# Antibody substitutions against nitrogen regulatory protein P-II

The target is nitrogen regulatory protein P-II from Novosphingobium.

Target sequence: MIQTFTRKRIDILVDAPLTDWLVEKARQAGIPHHSLLPVHSGEGRSGTWRDDDGFGSVAKRMFVAVSNEEKVGHLLELLAPRIETHGLVITVYDVEVIRGERF

Starting antibody Fv, numbered sequentially along each chain: VH: EVQLVESGGGLVKPGGSLRLSCAASGFTFSYRAMHWVRQTPEKRLEWVATIQSDSEYKYFPDSVKGRFTISRDNAKNSLYLQMNSLRAEDTAVYYCARVRLSLSRGILPGTDVWGQGTTVTVSS VL: DIVMTQTPLSLSVTPGQPASISCKSSQRLRSVFTNNALNWYLQKPGQSPQLLIYYASRRFSGVPDRFSGSGSGTDFTLKISRVEAEDVGVYYCMQDVNGRLTFGGGTKVEIK

The predicted pose of the binder on its target:
Amino acid sequence: MIQTFTRKRIDILVDAPLTDWLVEKARQAGIPHHSLLPVHSGEGRSGTWRDDDGFGSVAKRMFVAVSNEEKVGHLLELLAPRIETHGLVITVYDVEVIRGERF
Amino acid sequence: EVQLVESGGGLVKPGGSLRLSCAASGFTFSYRAMHWVRQTPEKRLEWVATIQSDSEYKYFPDSVKGRFTISRDNAKNSLYLQMNSLRAEDTAVYYCARVRLSLSRGILPGTDVWGQGTTVTVSS
Amino acid sequence: DIVMTQTPLSLSVTPGQPASISCKSSQRLRSVFTNNALNWYLQKPGQSPQLLIYYASRRFSGVPDRFSGSGSGTDFTLKISRVEAEDVGVYYCMQDVNGRLTFGGGTKVEIK
């Protein structure tokens, strides 16, 4: 019988210059492990952007982490004052993980 | 069990100072934002201060801004309110309160646990 | 600066009968977390406030199902389907839209 564990996944779309700040907040929340995914291009309420755009658009990154409810909640508490000003797009959802003790 | 215990209240003259303390137990204090909320003799509830878990952001209403400061010592599981230049209208029962944090029902600012309160009386 | 207006100021209710409390806000209670950043608290005699309802309609852990919240935008209601003696106290609504909390003036509920 393969056992799975329910955990939280948090995805944060963030401007590339803000990724170090975001990673530090995640470390403070007890979430030291993450992936940063490049985002080729996208469109939001404020317009379009591209990673290789030489015309002044800001490249985006996707921060991805899997953790527990307490730690993800702590991260959201730390980010809350900046969600609007930094234009963060945050999604949180349940995932089933294999080897849940690692998270 | 989760507990918050306030102390440091008392009688003080206008213009005086008091320092309130709140001892926390039964949860990971260093992960939680905290409020001070007061209840006036007229039974109105008034928010007084908020501090983030890492003390980076501190918030105050205009009525106490510049007179009150908030701090915490995460190693001691303690929250503090320094009240200076006290006025008669600062007379109240002061509560410390924990900001709610639960993803199983959503994350919402607000308070899910309150202490018992400590009474501050500002009078001549 | 969001003003919260509660009505009535007091209720006297026969045991087992319903009660309804209104809370109106001066603007929509929309936050980054919810479109309904409205909470209800009960302060029983001699006690500190305790959370009953969050997100306008969600019961906090351990709260009996006779308590229900409803509403959206600027108009919110707390209902007690059958008032019991332990429900006596002062009820407060509170908004937490932007980390600057404001409370309604309170509604005293008592048994007649």

All structures and binding outcomes here are computed estimates, and none has been measured.

## Variant 1

Heavy-chain Ser53 hydrogen-bonds to target His74 and Glu77. Should I prioritize Ser53 to Arg when choosing which binders to make?

Prediction: No, deprioritize it; predicted binding falls. The variant has no reliably modelled position on the target. Arginine is probably too long to reproduce serine's close-range hydrogen bonds.

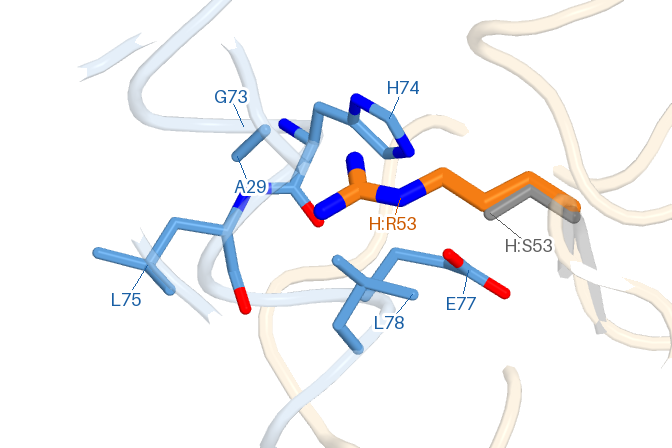
Heavy-chain Ser53 (gray) to Arg (orange), overlaid on the earlier pose, with target His74, Glu77 and Leu78 in blue. Only one of the repeated predictions is pictured each time, with dashes for its possible hydrogen bonds; some don't hold up in repeat predictions, and the text doesn't count them.

## Variant 2

Heavy-chain Ser30 grazes target His74, while heavy-chain Leu103 rests against target Lys8, Glu69 and Val72, its backbone hydrogen-bonding to Glu69. Could Ser30 to Arg plus Leu103 to Ile give a tighter hold?

Prediction: No, a looser hold is expected. The new contacts are uncertain, and either substitution could be responsible.

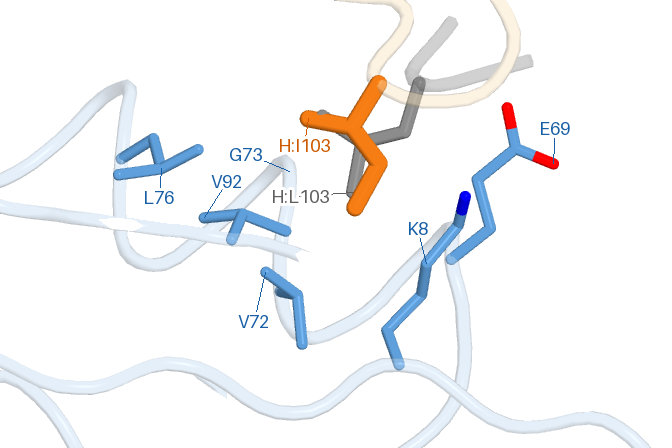
Heavy-chain Leu103 to Ile, with target Lys8, Glu69 and Val72.

## Variant 3

Heavy-chain Tyr57 lies against target Pro81 and Arg82 and hydrogen-bonds to the latter. How is binding affected by Tyr57 to Phe?

Prediction: Positively, in the model, and this becomes the running best. Phenylalanine loses the hydrogen bond but still packs against both residues, suggesting that the ring matters more than the hydroxyl. The contacts alone do not explain the gain.

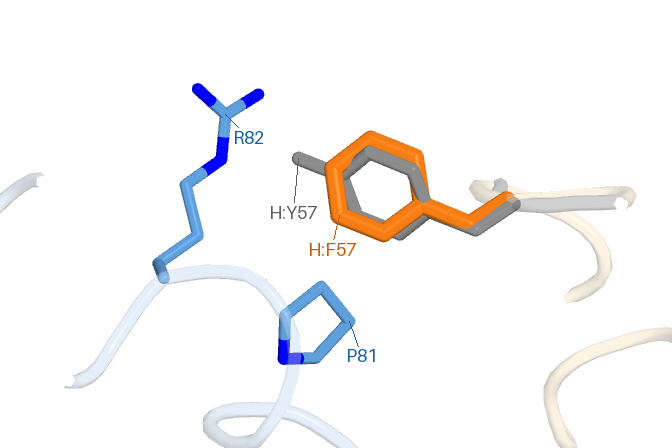
Heavy-chain Tyr57 to Phe, with target Pro81 and Arg82.

## Variant 4

Heavy-chain Tyr31 contacts target Glu70 and His74. Heavy-chain Asp54 forms a salt bridge with target Lys25 and touches Leu78. Is Tyr31 to Leu together with Asp54 to Leu likely to hurt the interaction?

Prediction: Yes, it is expected to hurt badly. No dependable arrangement of the complex emerges. Losing an aromatic ring and a charge pair could both contribute, but this variant cannot separate them.

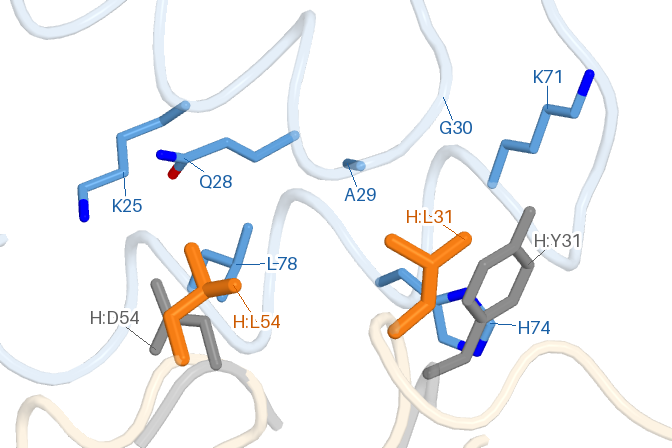
Heavy-chain Tyr31 to Leu and Asp54 to Leu, with target Lys25, His74 and Leu78.

## Variant 5

Heavy-chain Phe57 covers target Pro81 and Arg82, and light-chain Val32 just brushes target Glu84. Is a variant with Phe57 to Glu and Val32 to His predicted to bind more strongly?

Prediction: No, it is predicted to bind far more weakly, and its placement is unclear. Glutamate may be a poor replacement for a ring against proline, though the histidine could also be at fault.

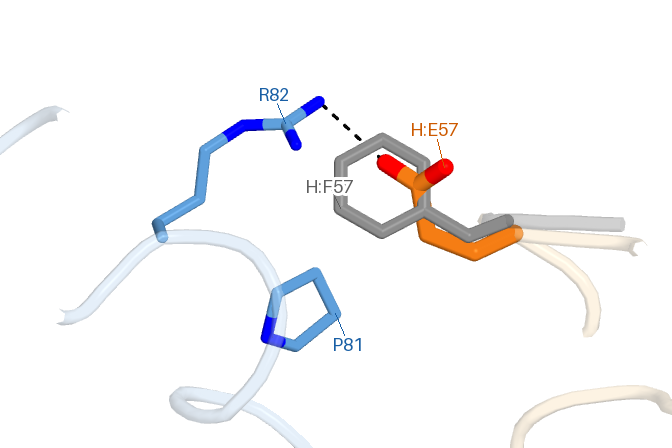
Heavy-chain Phe57 to Glu, with target Pro81 and Arg82.

## Variant 6

Heavy-chain Gln52 hydrogen-bonds to the backbone of target Glu77 and Leu78. Should I prioritize Gln52 to Trp?

Prediction: No; computed binding falls sharply. The model gives no trustworthy contacts. A bulky, rigid indole probably cannot reach the target backbone as glutamine's amide does.

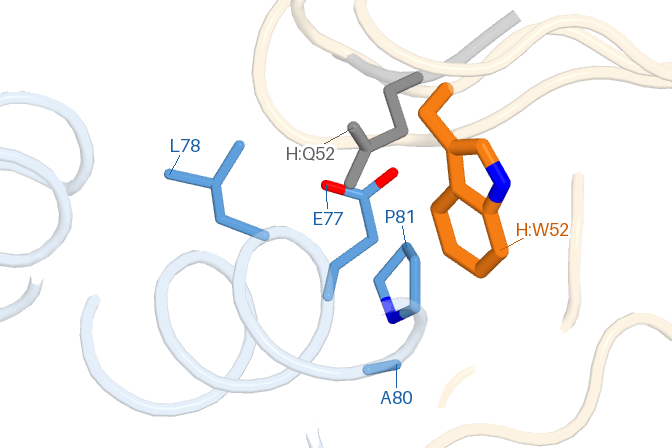
Heavy-chain Gln52 to Trp, with target Glu77, Leu78 and Pro81.

## Variant 7

Heavy-chain Arg32, in CDR-H1, and Gly110, in CDR-H3, make no consistent contact with the target. Could Arg32 to Ser plus Gly110 to Ile tighten the binder's hold?

Prediction: Yes, the modelled hold is tighter, and both join Phe57 in the running best. Neither new residue steadily touches the target. However, heavy-chain Leu101 gains packing against target Leu76, and heavy-chain Leu103 gains backbone hydrogen bonds to target Lys8 and Glu69. The pair may help position CDR-H3, though neither substitution can be credited alone.

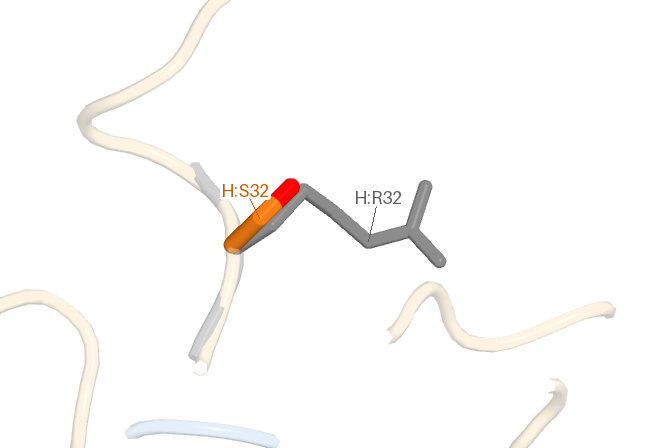
Heavy-chain Arg32 to Ser, with no target residue close enough to draw.

## Variant 8

Heavy-chain Ala33 sits against target Glu77. How is binding affected by Ala33 to Val?

Prediction: Predicted binding hardly changes, so the running best keeps alanine. Valine still meets Glu77, while heavy-chain Leu101 loses contact with that residue and light-chain Phe33 loses target Ile83. The extra bulk seems tolerated without being useful.

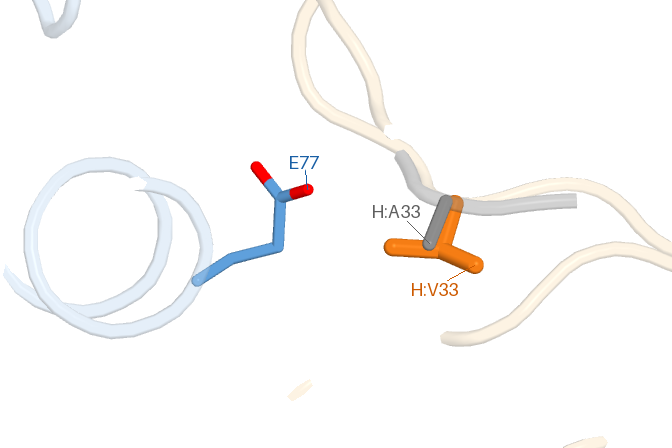
Heavy-chain Ala33 to Val, with target Glu77.

## Variant 9

Heavy-chain Leu103 nestles against target Lys8, Glu69 and Val72, with backbone hydrogen bonds to Lys8 and Glu69. Could you tell me whether Leu103 to Lys is likely to hurt the interaction?

Prediction: Yes, the computed interaction suffers greatly. Lysine only skims Glu69. Heavy-chain Leu101 loses target Leu76 and Glu77, and light-chain Phe33 also loses Leu76, although heavy-chain Ile107 picks up target Val92. A positive charge probably fits poorly beside Lys8 and nonpolar Val72, even with a glutamate nearby.

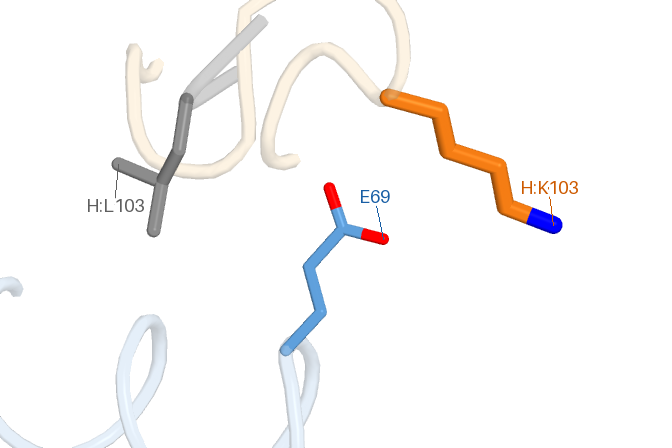
Heavy-chain Leu103 to Lys, with the old binder overlaid on the new pose and target Glu69 shown.

## Variant 10

Heavy-chain Gln52 makes hydrogen bonds to the target backbone at Glu77 and Leu78. Is the Gln52 to Phe variant predicted to bind more strongly?

Prediction: No, it binds more weakly in the model. Phenylalanine leans on target Glu77 and Pro81, but the hydrogen bonds are gone. Packing apparently does not make up for the missing amide.

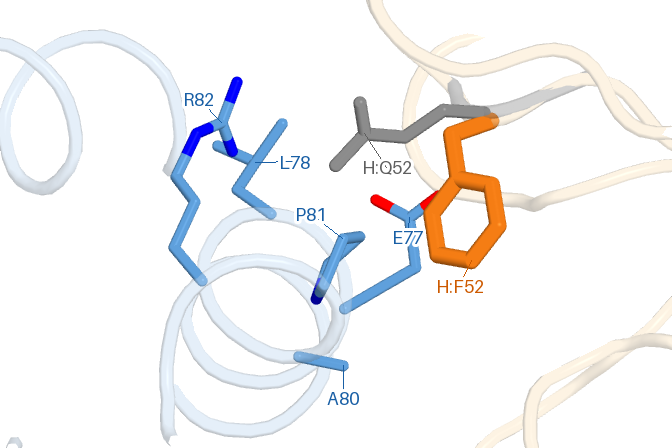
Heavy-chain Gln52 to Phe, with target Glu77, Leu78 and Pro81.

## Variant 11

Heavy-chain Ser53 hydrogen-bonds to target His74 and Glu77, and its backbone also bonds to Glu77. Does Ser53 to Gln deserve priority among binders to make?

Prediction: No; expected binding drops steeply, and the binder cannot be placed with confidence. Glutamine is polar but, like arginine, much longer than serine, so size is the likely problem.

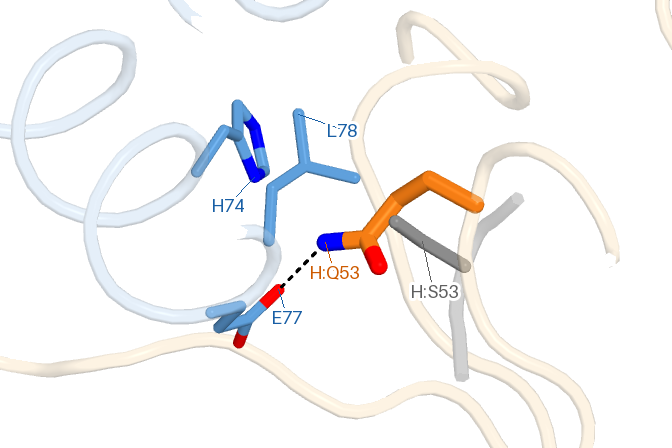
Heavy-chain Ser53 to Gln, with target His74, Glu77 and Leu78.

## Variant 12

The backbone of heavy-chain Ser30 now hydrogen-bonds to target His74, while heavy-chain Gln52 bonds to the backbone of target Glu77 and Leu78. Could Ser30 to Phe with Gln52 to Met give a tighter hold?

Prediction: No, the predicted hold is much looser. Phe30 keeps the backbone bond and adds packing against His74. Met52 trades its hydrogen bonds for contact with target Glu77 and Pro81. Losing the amide is a plausible cause, as in the other Gln52 variants, but Phe30 may contribute.

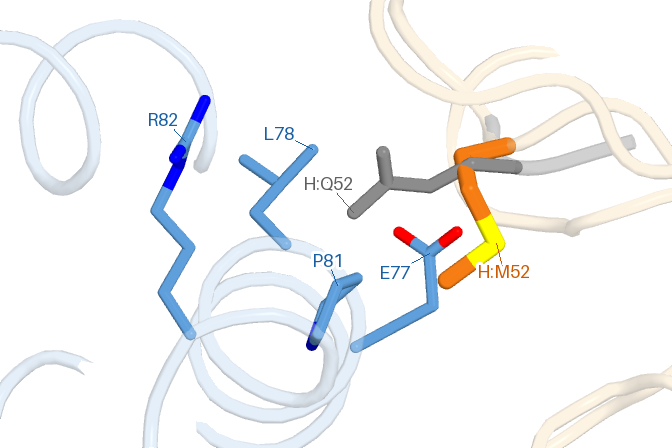
Heavy-chain Gln52 to Met, with target Glu77, Leu78 and Pro81.

## Variant 13

Heavy-chain Tyr31 rests on target Glu70 and His74. How is binding affected by Tyr31 to Leu alone?

Prediction: Very negatively, as computed. Leucine touches the same residues, but heavy-chain Ser30 loses its backbone hydrogen bond to His74. A flat ring may seat this loop better than a branched side chain does. This substitution might therefore account for much of the loss in variant 4, leaving the importance of heavy-chain Asp54 unresolved.

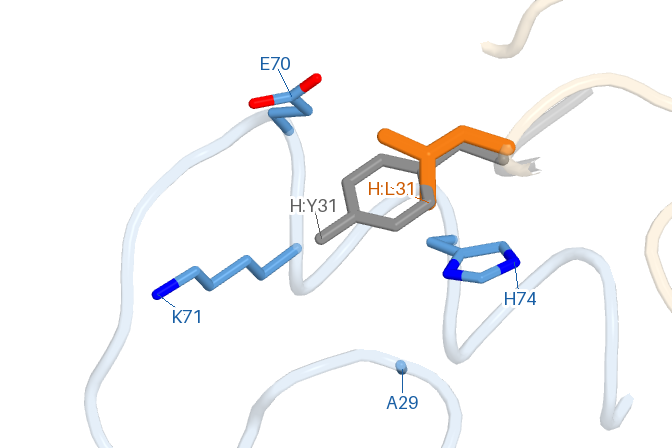
Heavy-chain Tyr31 to Leu, with target Glu70, Lys71 and His74.

## Variant 14

Heavy-chain Leu108, in CDR-H3, has no lasting contact with the target. Is Leu108 to Tyr likely to hurt the interaction?

Prediction: No, it is actually expected to help, and Tyr108 enters the running best. Tyrosine makes no stable target contact either, so the contacts do not explain the gain. An effect on loop shape is possible.

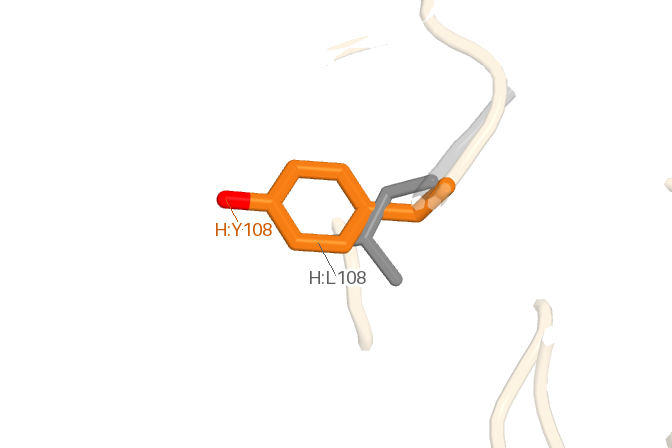
Heavy-chain Leu108 to Tyr, with no target residue near enough to show.

## Variant 15

Heavy-chain Tyr31 still lies against target Glu70 and His74. Is the Tyr31 to Phe variant predicted to bind more strongly?

Prediction: No, modelled binding is comparable, and the running best keeps tyrosine. Phenylalanine preserves the same contacts. Alongside the leucine result, this suggests that the aromatic ring matters and the hydroxyl is dispensable.

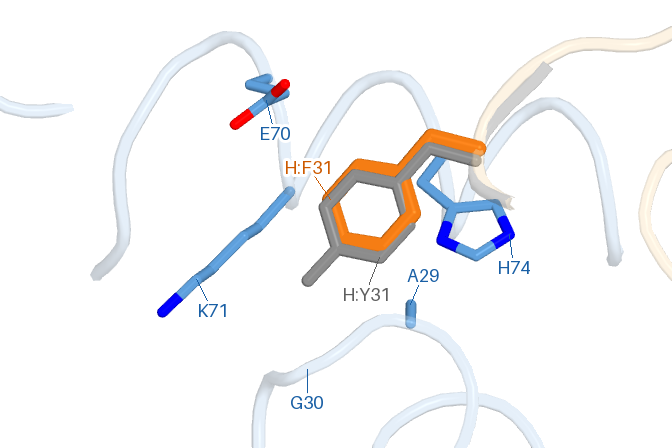
Heavy-chain Tyr31 to Phe, with target Glu70, Lys71 and His74.

## What does this target want from a binder?

The overall best is variant 14, carrying heavy-chain Arg32 to Ser, Tyr57 to Phe, Leu108 to Tyr and Gly110 to Ile. Its predicted binding is far better than the starting design's, with moderate confidence in the modelled interface.

Final sequence: VH: EVQLVESGGGLVKPGGSLRLSCAASGFTFSYSAMHWVRQTPEKRLEWVATIQSDSEFKYFPDSVKGRFTISRDNAKNSLYLQMNSLRAEDTAVYYCARVRLSLSRGIYPITDVWGQGTTVTVSS VL: DIVMTQTPLSLSVTPGQPASISCKSSQRLRSVFTNNALNWYLQKPGQSPQLLIYYASRRFSGVPDRFSGSGSGTDFTLKISRVEAEDVGVYYCMQDVNGRLTFGGGTKVEIK

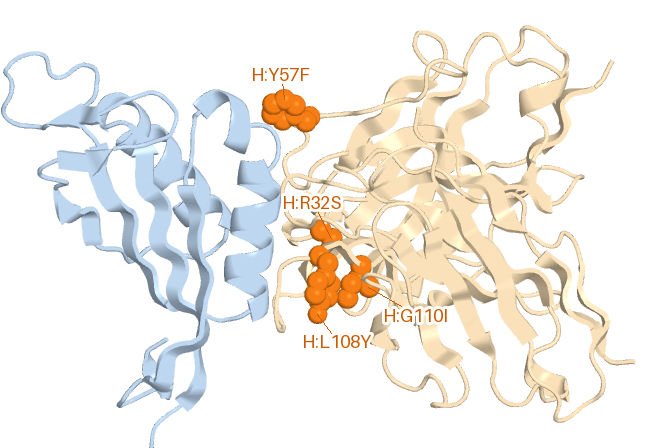
The final complex, with the target pale blue, the binder pale orange and side chains that differ from the start as orange spheres.

On the heavy chain, the predictions favor an aromatic ring at position 31 against target Glu70 and His74, glutamine at 52 for the backbone of target Glu77 and Leu78, and a small serine at 53 for target His74 and Glu77. They also favor phenylalanine at 57 over target Pro81 and Arg82, and leucine at 103 beside target Lys8, Glu69 and Val72.

Other modelled contacts are not tested individually. Heavy-chain Asp54 and Glu56 pair with target Lys25, and Glu56 also pairs with target Arg82. Heavy-chain Leu101 and Ile107 join light-chain Phe33 around target Leu76.

The predictions argue against long side chains at heavy-chain position 53, hydrophobic replacements at 52, leucine at 31 and lysine at 103. They favor keeping the existing side chains there while exploring loop positions without steady target contact, such as heavy-chain 32, 108 and 110.